Side chain changes in a minibinder against CutR

CutR is a transcriptional regulatory protein from Streptomyces lividans. The site addressed here is a helical surface and its neighboring loops, met by a helical minibinder of 68 residues. All structures, and the effect of every change, are computed rather than measured.

Target sequence: MRVLVVEDEQLLADAVATGLRREAMAVDVVYDGAAALERIGVNDYDVVVLDRDLPLVHGDDVCRKIVELGMPTRVLMLTASGDVSDRVEGLEIGADDYLPKPFAFSELIARVRALGRRTSVPLPPVLERAGIKLDPNRREVFRDGKEVQLAPKEFAVLEVLMRSEGAVVSAEQLLEKAWDENTDPFTNVVRVTVMTLRRKLGEPPVIVTVPGSGYRI

Starting binder: SEEEELREILKAMLEFVEENGMPLGDLLWEALIEFLSNKNFEKVREMIKEFVKEAEKWLKEVEEAEKQ

Predicted complex (target, then binder):
């Protein structure tokens, strides 16, 4: 699950991100609405945790933009209070859920997970290609009926490749979809992850390197 | 100021949690909320003292696990 946290109180934003990462989520953090719109334009997020009261671009405007663009991204709005008027205004804007401040971290986790399960209106299909079966809901991978244990990043890479249905995926696209923005773009992390993924998937190889272009399955 | 000092301490605590693989925990979260929402700095200082004890216990448990 990939999450964007949008909160101008940096201490709160970073604490939310740390906690969500402990729950095996890939989390990007931005501190204003303009940065949020930029990230949403270049990355696919399952859930956006969005503070309503943001500098520059207001949280309501970020939420409206997501809705107007018809994005599958779900929005959890953080509100200053639980007042009926704030909830009514949020519903009119089109947010998927609301969480008044202050909140328990366990409540944030539960709501983010619930919205992440709703990112596909039907249950996400089990992906099958080249003898590989990947279940995004159970986070299980099988090759020719035998379970393969993958690290979180190996699973994320494999899922991106399988969803691309044989199209070539560049290392840059893999970095954008499976790693957060704090990862050095000049690192070999994508290549190393693909190498370990190949080894765990076994023989005959199912992931193909397309020189100068990227990887496909 | 006391507020600035406590903010930096809470940032350091959060960095410690992330760097050492410690669970975020209710205590750190509640200290953050108390600081941001209620600004009851005396209570926050008490919660920080409790966090330091919890962090020391965590490190000893990790060291003991590494010896086994």
């Amino acid at each position: 699950m990939r999450v964007l946290v949008v909160e101008d109180e940096q201490l709160l934003a970073d604490a939310v991100a740390t906690g969500l990462r402990r729950e095996a989520m890939a989390v990007d953090v931005v501190y204003d609405g303009a940065a949020a719109l930029e990230r949403i334009g270049v990355n696919d997020y399952d859930v956006v945790v969005l503070d309503r009261d943001l500098p520059l671009v207001h949280g309501d405007d970020v939420c409206r933009k997501i809705v107007e663009l018809g994005m599958p991204t779900r929005v959890l709005m953080l509100t200053a209070s639980g007042d009926v008027s704030d909830r009514v205004e949020g519903l009119e804007i089109g947010a998927d859920d609301y969480l008044p401040k202050p909140f328990a971290f366990s409540e944030l986790i539960a709501r983010v997970r619930a919205l992440g399960r709703r990112t596909s209106v039907p249950l996400p299909p089990v992906l099958e290609r080249a003898g590989i079966k990947l279940d995004p809901n159970r986070r299980e991978v099988f090759r020719d009926g035998k379970e393969v244990q993958l690290a979180p990043k190996e699973f994320a890479v494999l899922e991106v490749l399988m969803r691309s249905e044989g199209a070539v995926v560049s290392a840059e696209q893999l970095l954008e979809k499976a790693w957060d923005e704090n990862t050095d773009p000049f690192t070999n992390v994508v290549r190393v992850t693909v190498m370990t993924l190949r080894r765990k998937l076994g023989e005959p190889p199912v992931i193909v390197t397309v020189p100068g272009s990227g990887y496909r399955i | 100021s006391e507020e600035e000092e406590l903010r930096e301490i809470l940032k350091a605590m959060l960095e410690f949690v992330e760097e050492n693989g410690m669970p975020l925990g209710d205590l750190l979260w509640e200290a953050l909320i108390e600081f941001l929402s209620n600004k009851n700095f005396e209570k926050v200082r008490e919660m920080i003292k409790e966090f330091v004890k919890e962090a020391e216990k965590w490190l000893k448990e990790v060291e003991e696990a590494e010896k086994q």

At the outset, the binder's first helix lays Leu10 against target Leu11, and Leu14 against target Asp14, Ala15 and Thr18. Salt bridges join binder Arg7 to target Glu9 and binder Glu18 to target Arg21. A loop leads to the second helix, which lies across a largely nonpolar target surface that includes Leu11, Leu12, Pro102 and Phe105. Each design is made from the best so far, called the parent sequence, and compared with it.

After L24I, the binder probably binds more loosely in the prediction. Leu24, in the binder's loop, rests on target Phe105, whereas isoleucine only grazes target Ala15, Thr18, Gly19 and Arg22. Branching closer to the backbone may keep it from reaching the ring. The parent sequence stays.

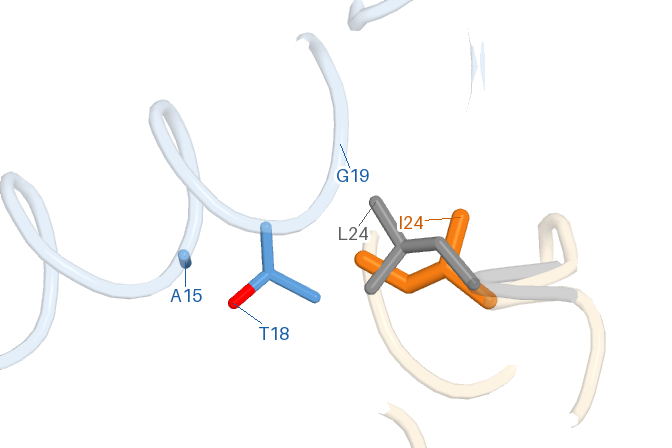
L24I beside target Ala15, Thr18 and Gly19, with the old binder overlaid on the new pose, the old side chain gray, the new one orange and target residues blue. Dashes in these pictures mark polar contacts in a single prediction; only those that persist from model to model count as bonds in the text.

The predicted status of F35W is diminished affinity. Phe35, on the binder's second helix, touches target Leu11. Tryptophan keeps that contact and adds target Glu9, but neighboring binder Leu36 loses target Glu9 and Leu12. The larger ring may gain its place at its neighbor's expense, and phenylalanine is kept.

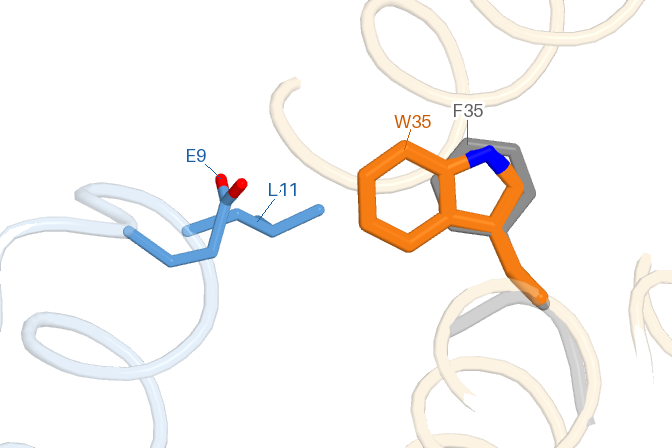
F35W with target Glu9 and Leu11, the old binder overlaid on the new pose.

The computed verdict on E46K is essentially unchanged binding. Position 46 lies on the binder's third helix, where neither glutamate nor lysine makes lasting contact with CutR. That may be why even a charge reversal matters little. The change is not adopted.

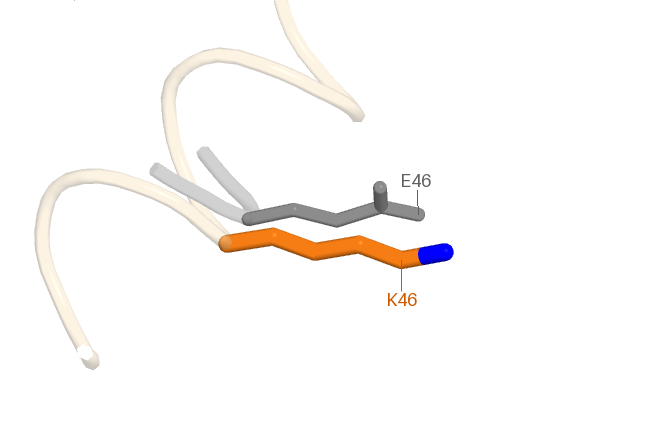
E46K, with no target residue near enough to be drawn.

Introduced into this binder, R45K is predicted to be neutral for binding. This third-helix position also stays clear of the target with either side chain, and the positive charge is preserved. A few contacts appear elsewhere without evident benefit, so arginine remains.

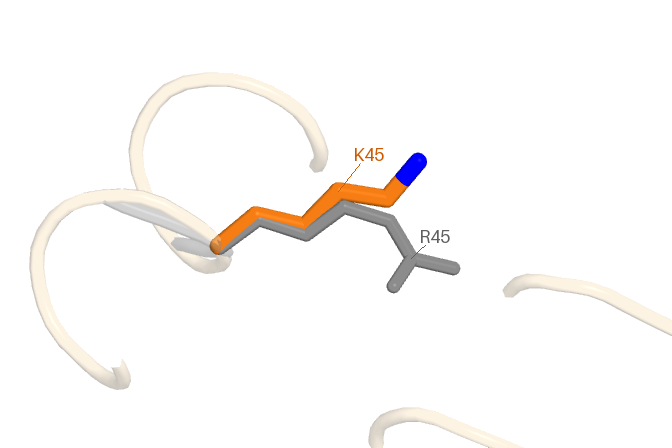
R45K, with the old binder overlaid on the new pose and no target residue within drawing range.

Modelled binding after E18K is on par with that of the parent sequence. On the binder's first helix, Glu18 hydrogen bonds to target Thr18 and pairs with target Arg21, while lysine simply leans on that threonine. Surface polar bonds compete with water, which may explain their small net worth here. Glutamate stays.

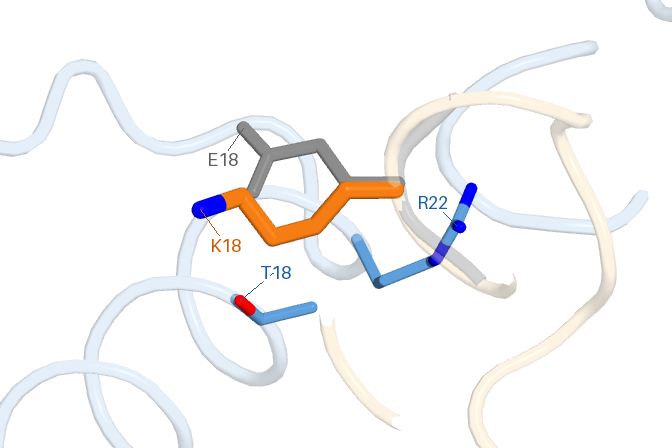
E18K with target Thr18 and Arg22, the old binder overlaid on the new pose.

The binder is next changed by W29I, and what follows is a predicted impairment of binding. From the second helix, Trp29 spans target Leu12, Ala15, Val16, Phe103 and Phe105 and hydrogen bonds to the Phe103 backbone. Isoleucine loses Leu12 and Phe103 and has no side chain donor for that bond. It seems to fill this surface less well and is discarded.

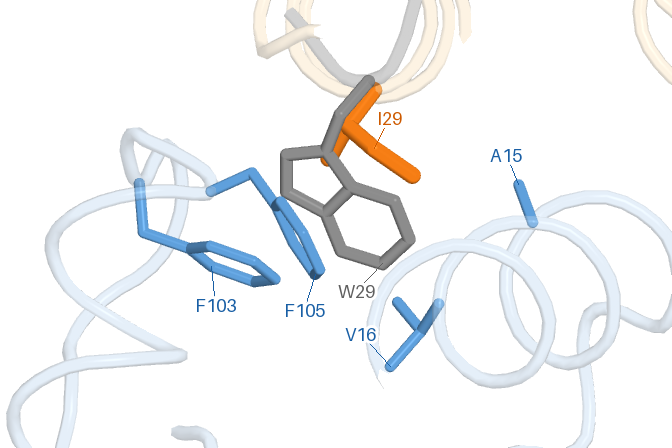
W29I with target Ala15, Val16, Phe103 and Phe105, the old binder overlaid on the new pose.

After G21A, the binder is expected to bind slightly tighter. Gly21, in the binder's loop, only brushes target Arg22. With alanine, the backbone hydrogen bonds to that arginine and the residue meets target Val189. The added methyl group may steady a flexible loop in a useful shape. G21A enters the parent sequence.

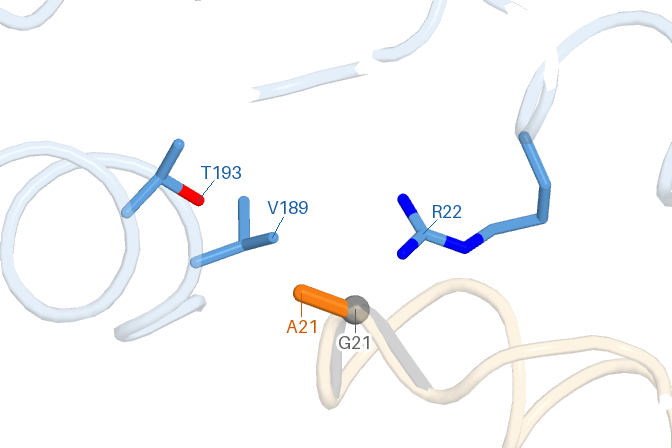
G21A with target Arg22, Val189 and Thr193, the old binder overlaid on the new pose.

The status of N20Y is slightly diminished predicted affinity. Asn20, at the end of the binder's first helix, has no stable target partner, and tyrosine merely skims target Asn188, Val189 and Val192. Binder Leu24 also loses touch with target Gly19. The ring may add bulk without finding a snug fit, and it is dropped.

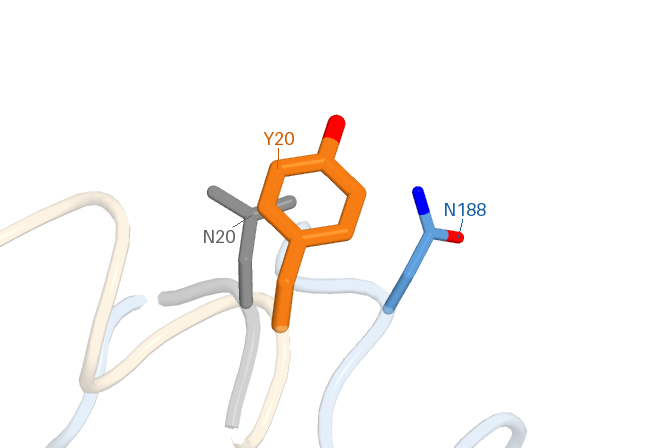
N20Y beside target Asn188.

The computed verdict on L24Y is probably reduced binding. Binder Leu24 now lies against target Gly19 and Phe105. Tyrosine retains both, adds target Thr18 and Arg22, and hydrogen bonds to the backbone of target Ala15. These added contacts do not explain a loss, though burying a hydroxyl may cost more than its bond repays. The parent sequence stands.

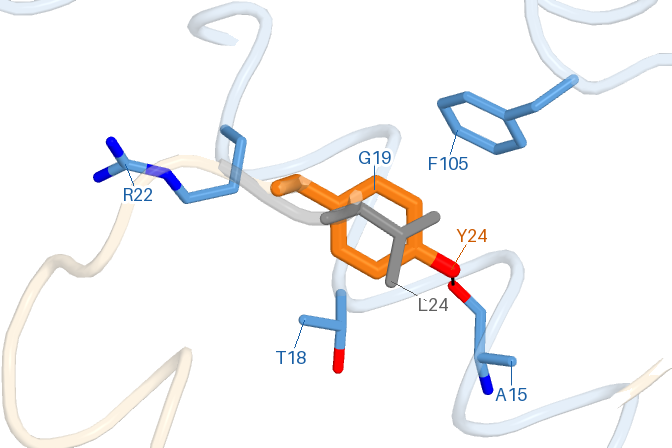
L24Y among target Ala15, Thr18, Gly19, Arg22 and Phe105.

Introduced into the second helix, W29L is a large setback for predicted binding. Leucine still reaches target Phe103 and Phe105, but gives up target Ala15 and Val16 and the hydrogen bond to the Phe103 backbone. Being hydrophobic is apparently not enough to reproduce tryptophan's span across the site. Trp29 stays in the binder.

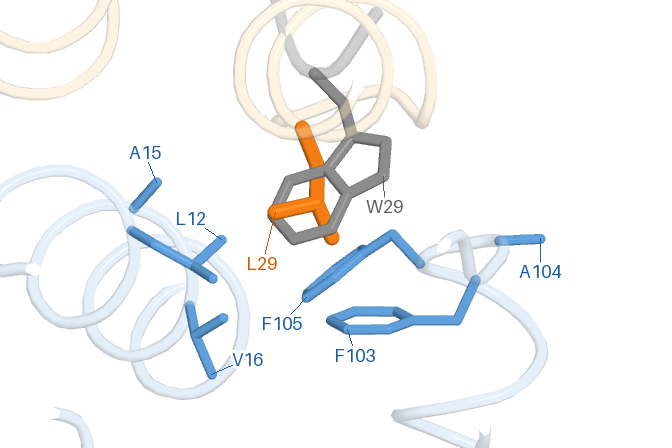
W29L among target Leu12, Ala15, Val16, Phe103, Ala104 and Phe105.

Modelled binding after R7K is far worse than that of the parent sequence. Both side chains reach from the first helix to form a salt bridge with target Glu9, so that contact alone does not explain the drop. Binder Leu24, Trp29 and Leu36 each lose some packing, hinting that arginine's longer reach and broader charged group help seat the binder. Arginine is retained.

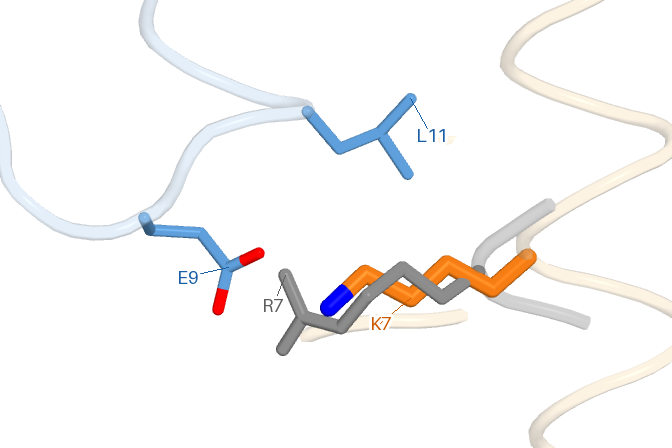
R7K beside target Glu9 and Leu11.

The binder's loop is changed by L24F, and predicted binding is enhanced. Phenylalanine keeps leucine's contacts with target Gly19 and Phe105 and extends to target Thr18 and Arg22. Glycine leaves room on a helix surface that a flat ring can cover. Tyrosine reaches the same residues, so the preference appears to be for a ring without the hydroxyl. L24F is carried forward.

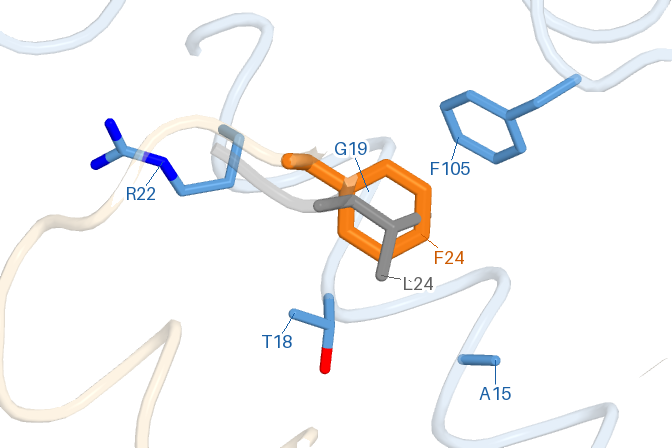
L24F among target Ala15, Thr18, Gly19, Arg22 and Phe105.

After S37Y, the binder is predicted to bind tighter. Ser37, on the binder's second helix, hardly reaches target Pro102, while tyrosine settles against both that proline and target Lys101. Aromatic faces pair well with proline rings and the carbon chain of lysine, which plausibly accounts for the gain. S37Y joins the parent sequence.

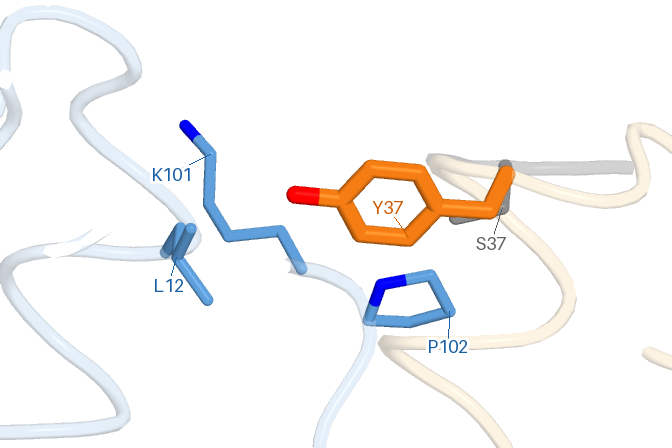
S37Y with target Leu12, Lys101 and Pro102.

With M22Q and W29Q together, predicted affinity is roughly retained. Binder loop residue 22 keeps its backbone hydrogen bond to target Arg22, but Gln29 holds only target Phe105 out of tryptophan's broad footprint. Meanwhile, binder Glu18 and Glu19 meet target Phe186, and binder Asn20 bonds to target Asn188. These new contacts may compensate, though the effects of the paired changes cannot be separated. Neither is kept.

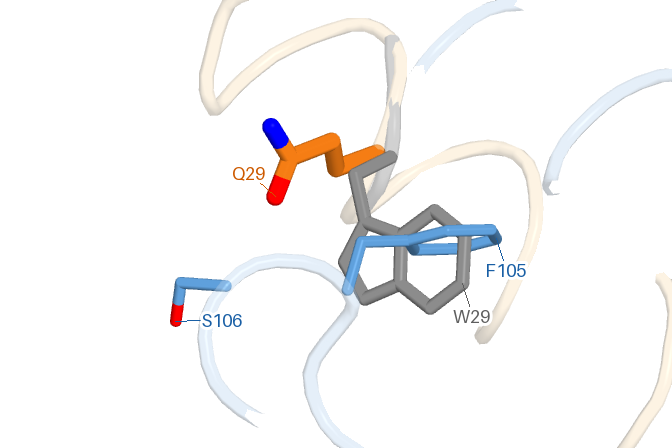
W29Q with target Phe105 and Ser106, the old binder overlaid on the new pose.

The computed verdict on A21Y is binding much as before. This binder loop position trades its backbone bond to target Arg22 for a hydrogen bond to target Thr187 and packing against target Thr187, Asn188, Val189 and Val192. The backbone of binder Val17 picks up the arginine. The wider contact brings no evident advantage, and alanine remains.

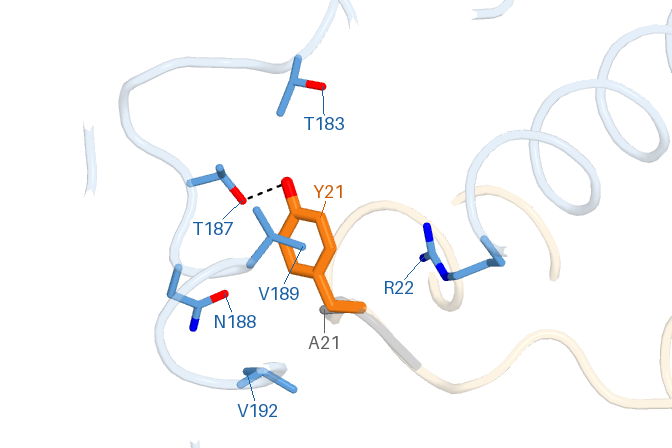
A21Y with target Arg22, Thr187, Asn188, Val189 and Val192, the old binder overlaid on the new pose.

Introduced into the first helix, L14T is a neutral change for modelled binding. Threonine keeps target Ala15 and Thr18 but loses target Asp14. The binder's loop also loses its backbone bonds to target Arg22, while new contacts, such as binder Pro23 with target Gln149, may offset the losses. The parent sequence is unchanged.

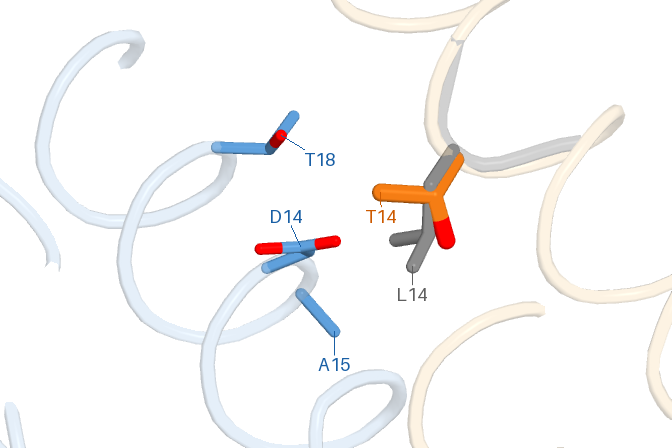
L14T with target Asp14, Ala15 and Thr18, the old binder overlaid on the new pose.

Predicted binding after N20H and L32V together is better than that of the parent sequence. Binder position 20 has no persistent target contact before or after. On the second helix, Val32 keeps leucine's contact with target Leu11 and adds target Ala15, and binder Leu36 now reaches Leu11 too. A shorter side chain may let the helices nest more closely, but neither change is tested alone. Both are carried forward.

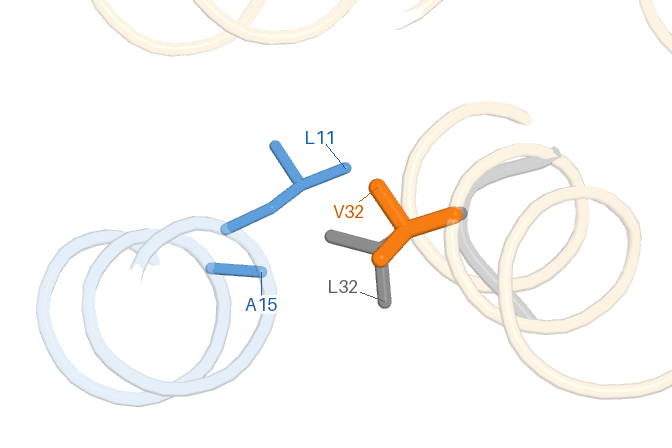
L32V with target Leu11 and Ala15, the old binder overlaid on the new pose.

The binder is changed by R7F and W29M, and what follows is impaired binding in the prediction. Binder Phe7 touches target Leu11 but cannot form the salt bridge to target Glu9. Binder Met29 covers much of tryptophan's patch, yet loses target Leu12 and the bond to the target's Phe103 backbone. Either change could be responsible, and new hydrogen bonds from binder Asp26 to target Phe105 and Ser106 do not make up the difference. Both are discarded.

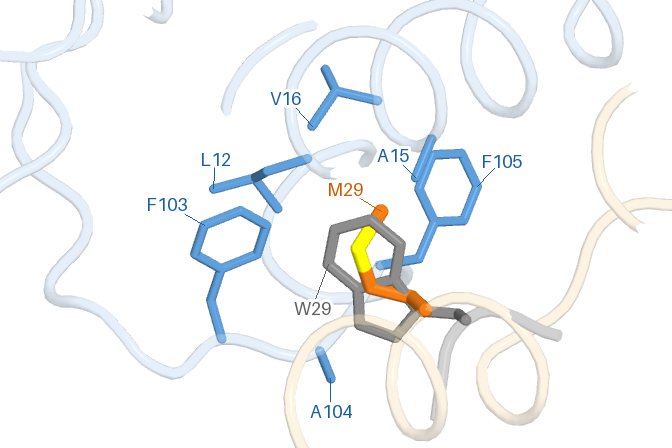
W29M among target Leu12, Ala15, Val16, Phe103, Ala104 and Phe105.

The best design overall carries N20H, G21A, L24F, L32V and S37Y. Its predicted binding is far better than that of the starting binder, and its interface is modelled with confidence.

Final binder: SEEEELREILKAMLEFVEEHAMPFGDLLWEAVIEFLYNKNFEKVREMIKEFVKEAEKWLKEVEEAEKQ

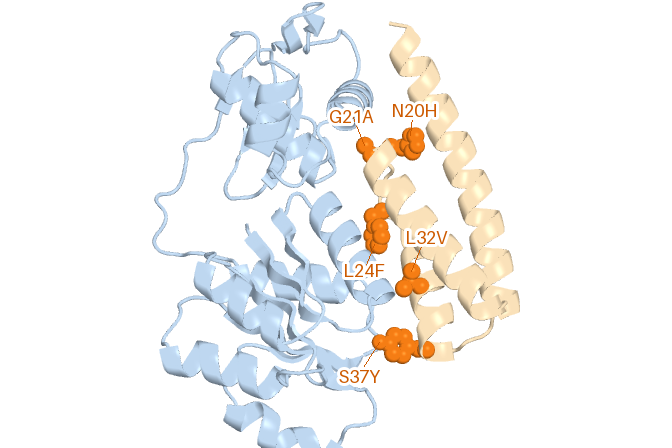
The whole final complex, with the target pale blue, the binder pale orange and side chains that differ from the start as orange spheres.

Against CutR, the predictions favor aromatic side chains at particular places: binder Phe24 over target Gly19 and Phe105, binder Tyr37 against target Lys101 and Pro102, and binder Trp29 reaching from target Leu12, Ala15 and Val16 to the backbone of target Phe103. They favor arginine at binder position 7, opposite target Glu9, and slightly prefer alanine to glycine at position 21, where the loop backbone bonds to target Arg22. Nonpolar binder residues Leu10, Val32, Phe35 and Leu36 surround target Leu11, with the valine supported only in company with His20.

The predictions disfavor lysine at binder position 7, tryptophan at 35, leucine or isoleucine at 29, probably isoleucine or tyrosine at 24 and, mildly, tyrosine at 20. Glutamine at 29 breaks even, but is seen only alongside M22Q. The changes tried at binder positions 14, 18, 45 and 46 make little difference. What the predictions reward most consistently is closer packing around the existing site that leaves binder Arg7 and Trp29 in place.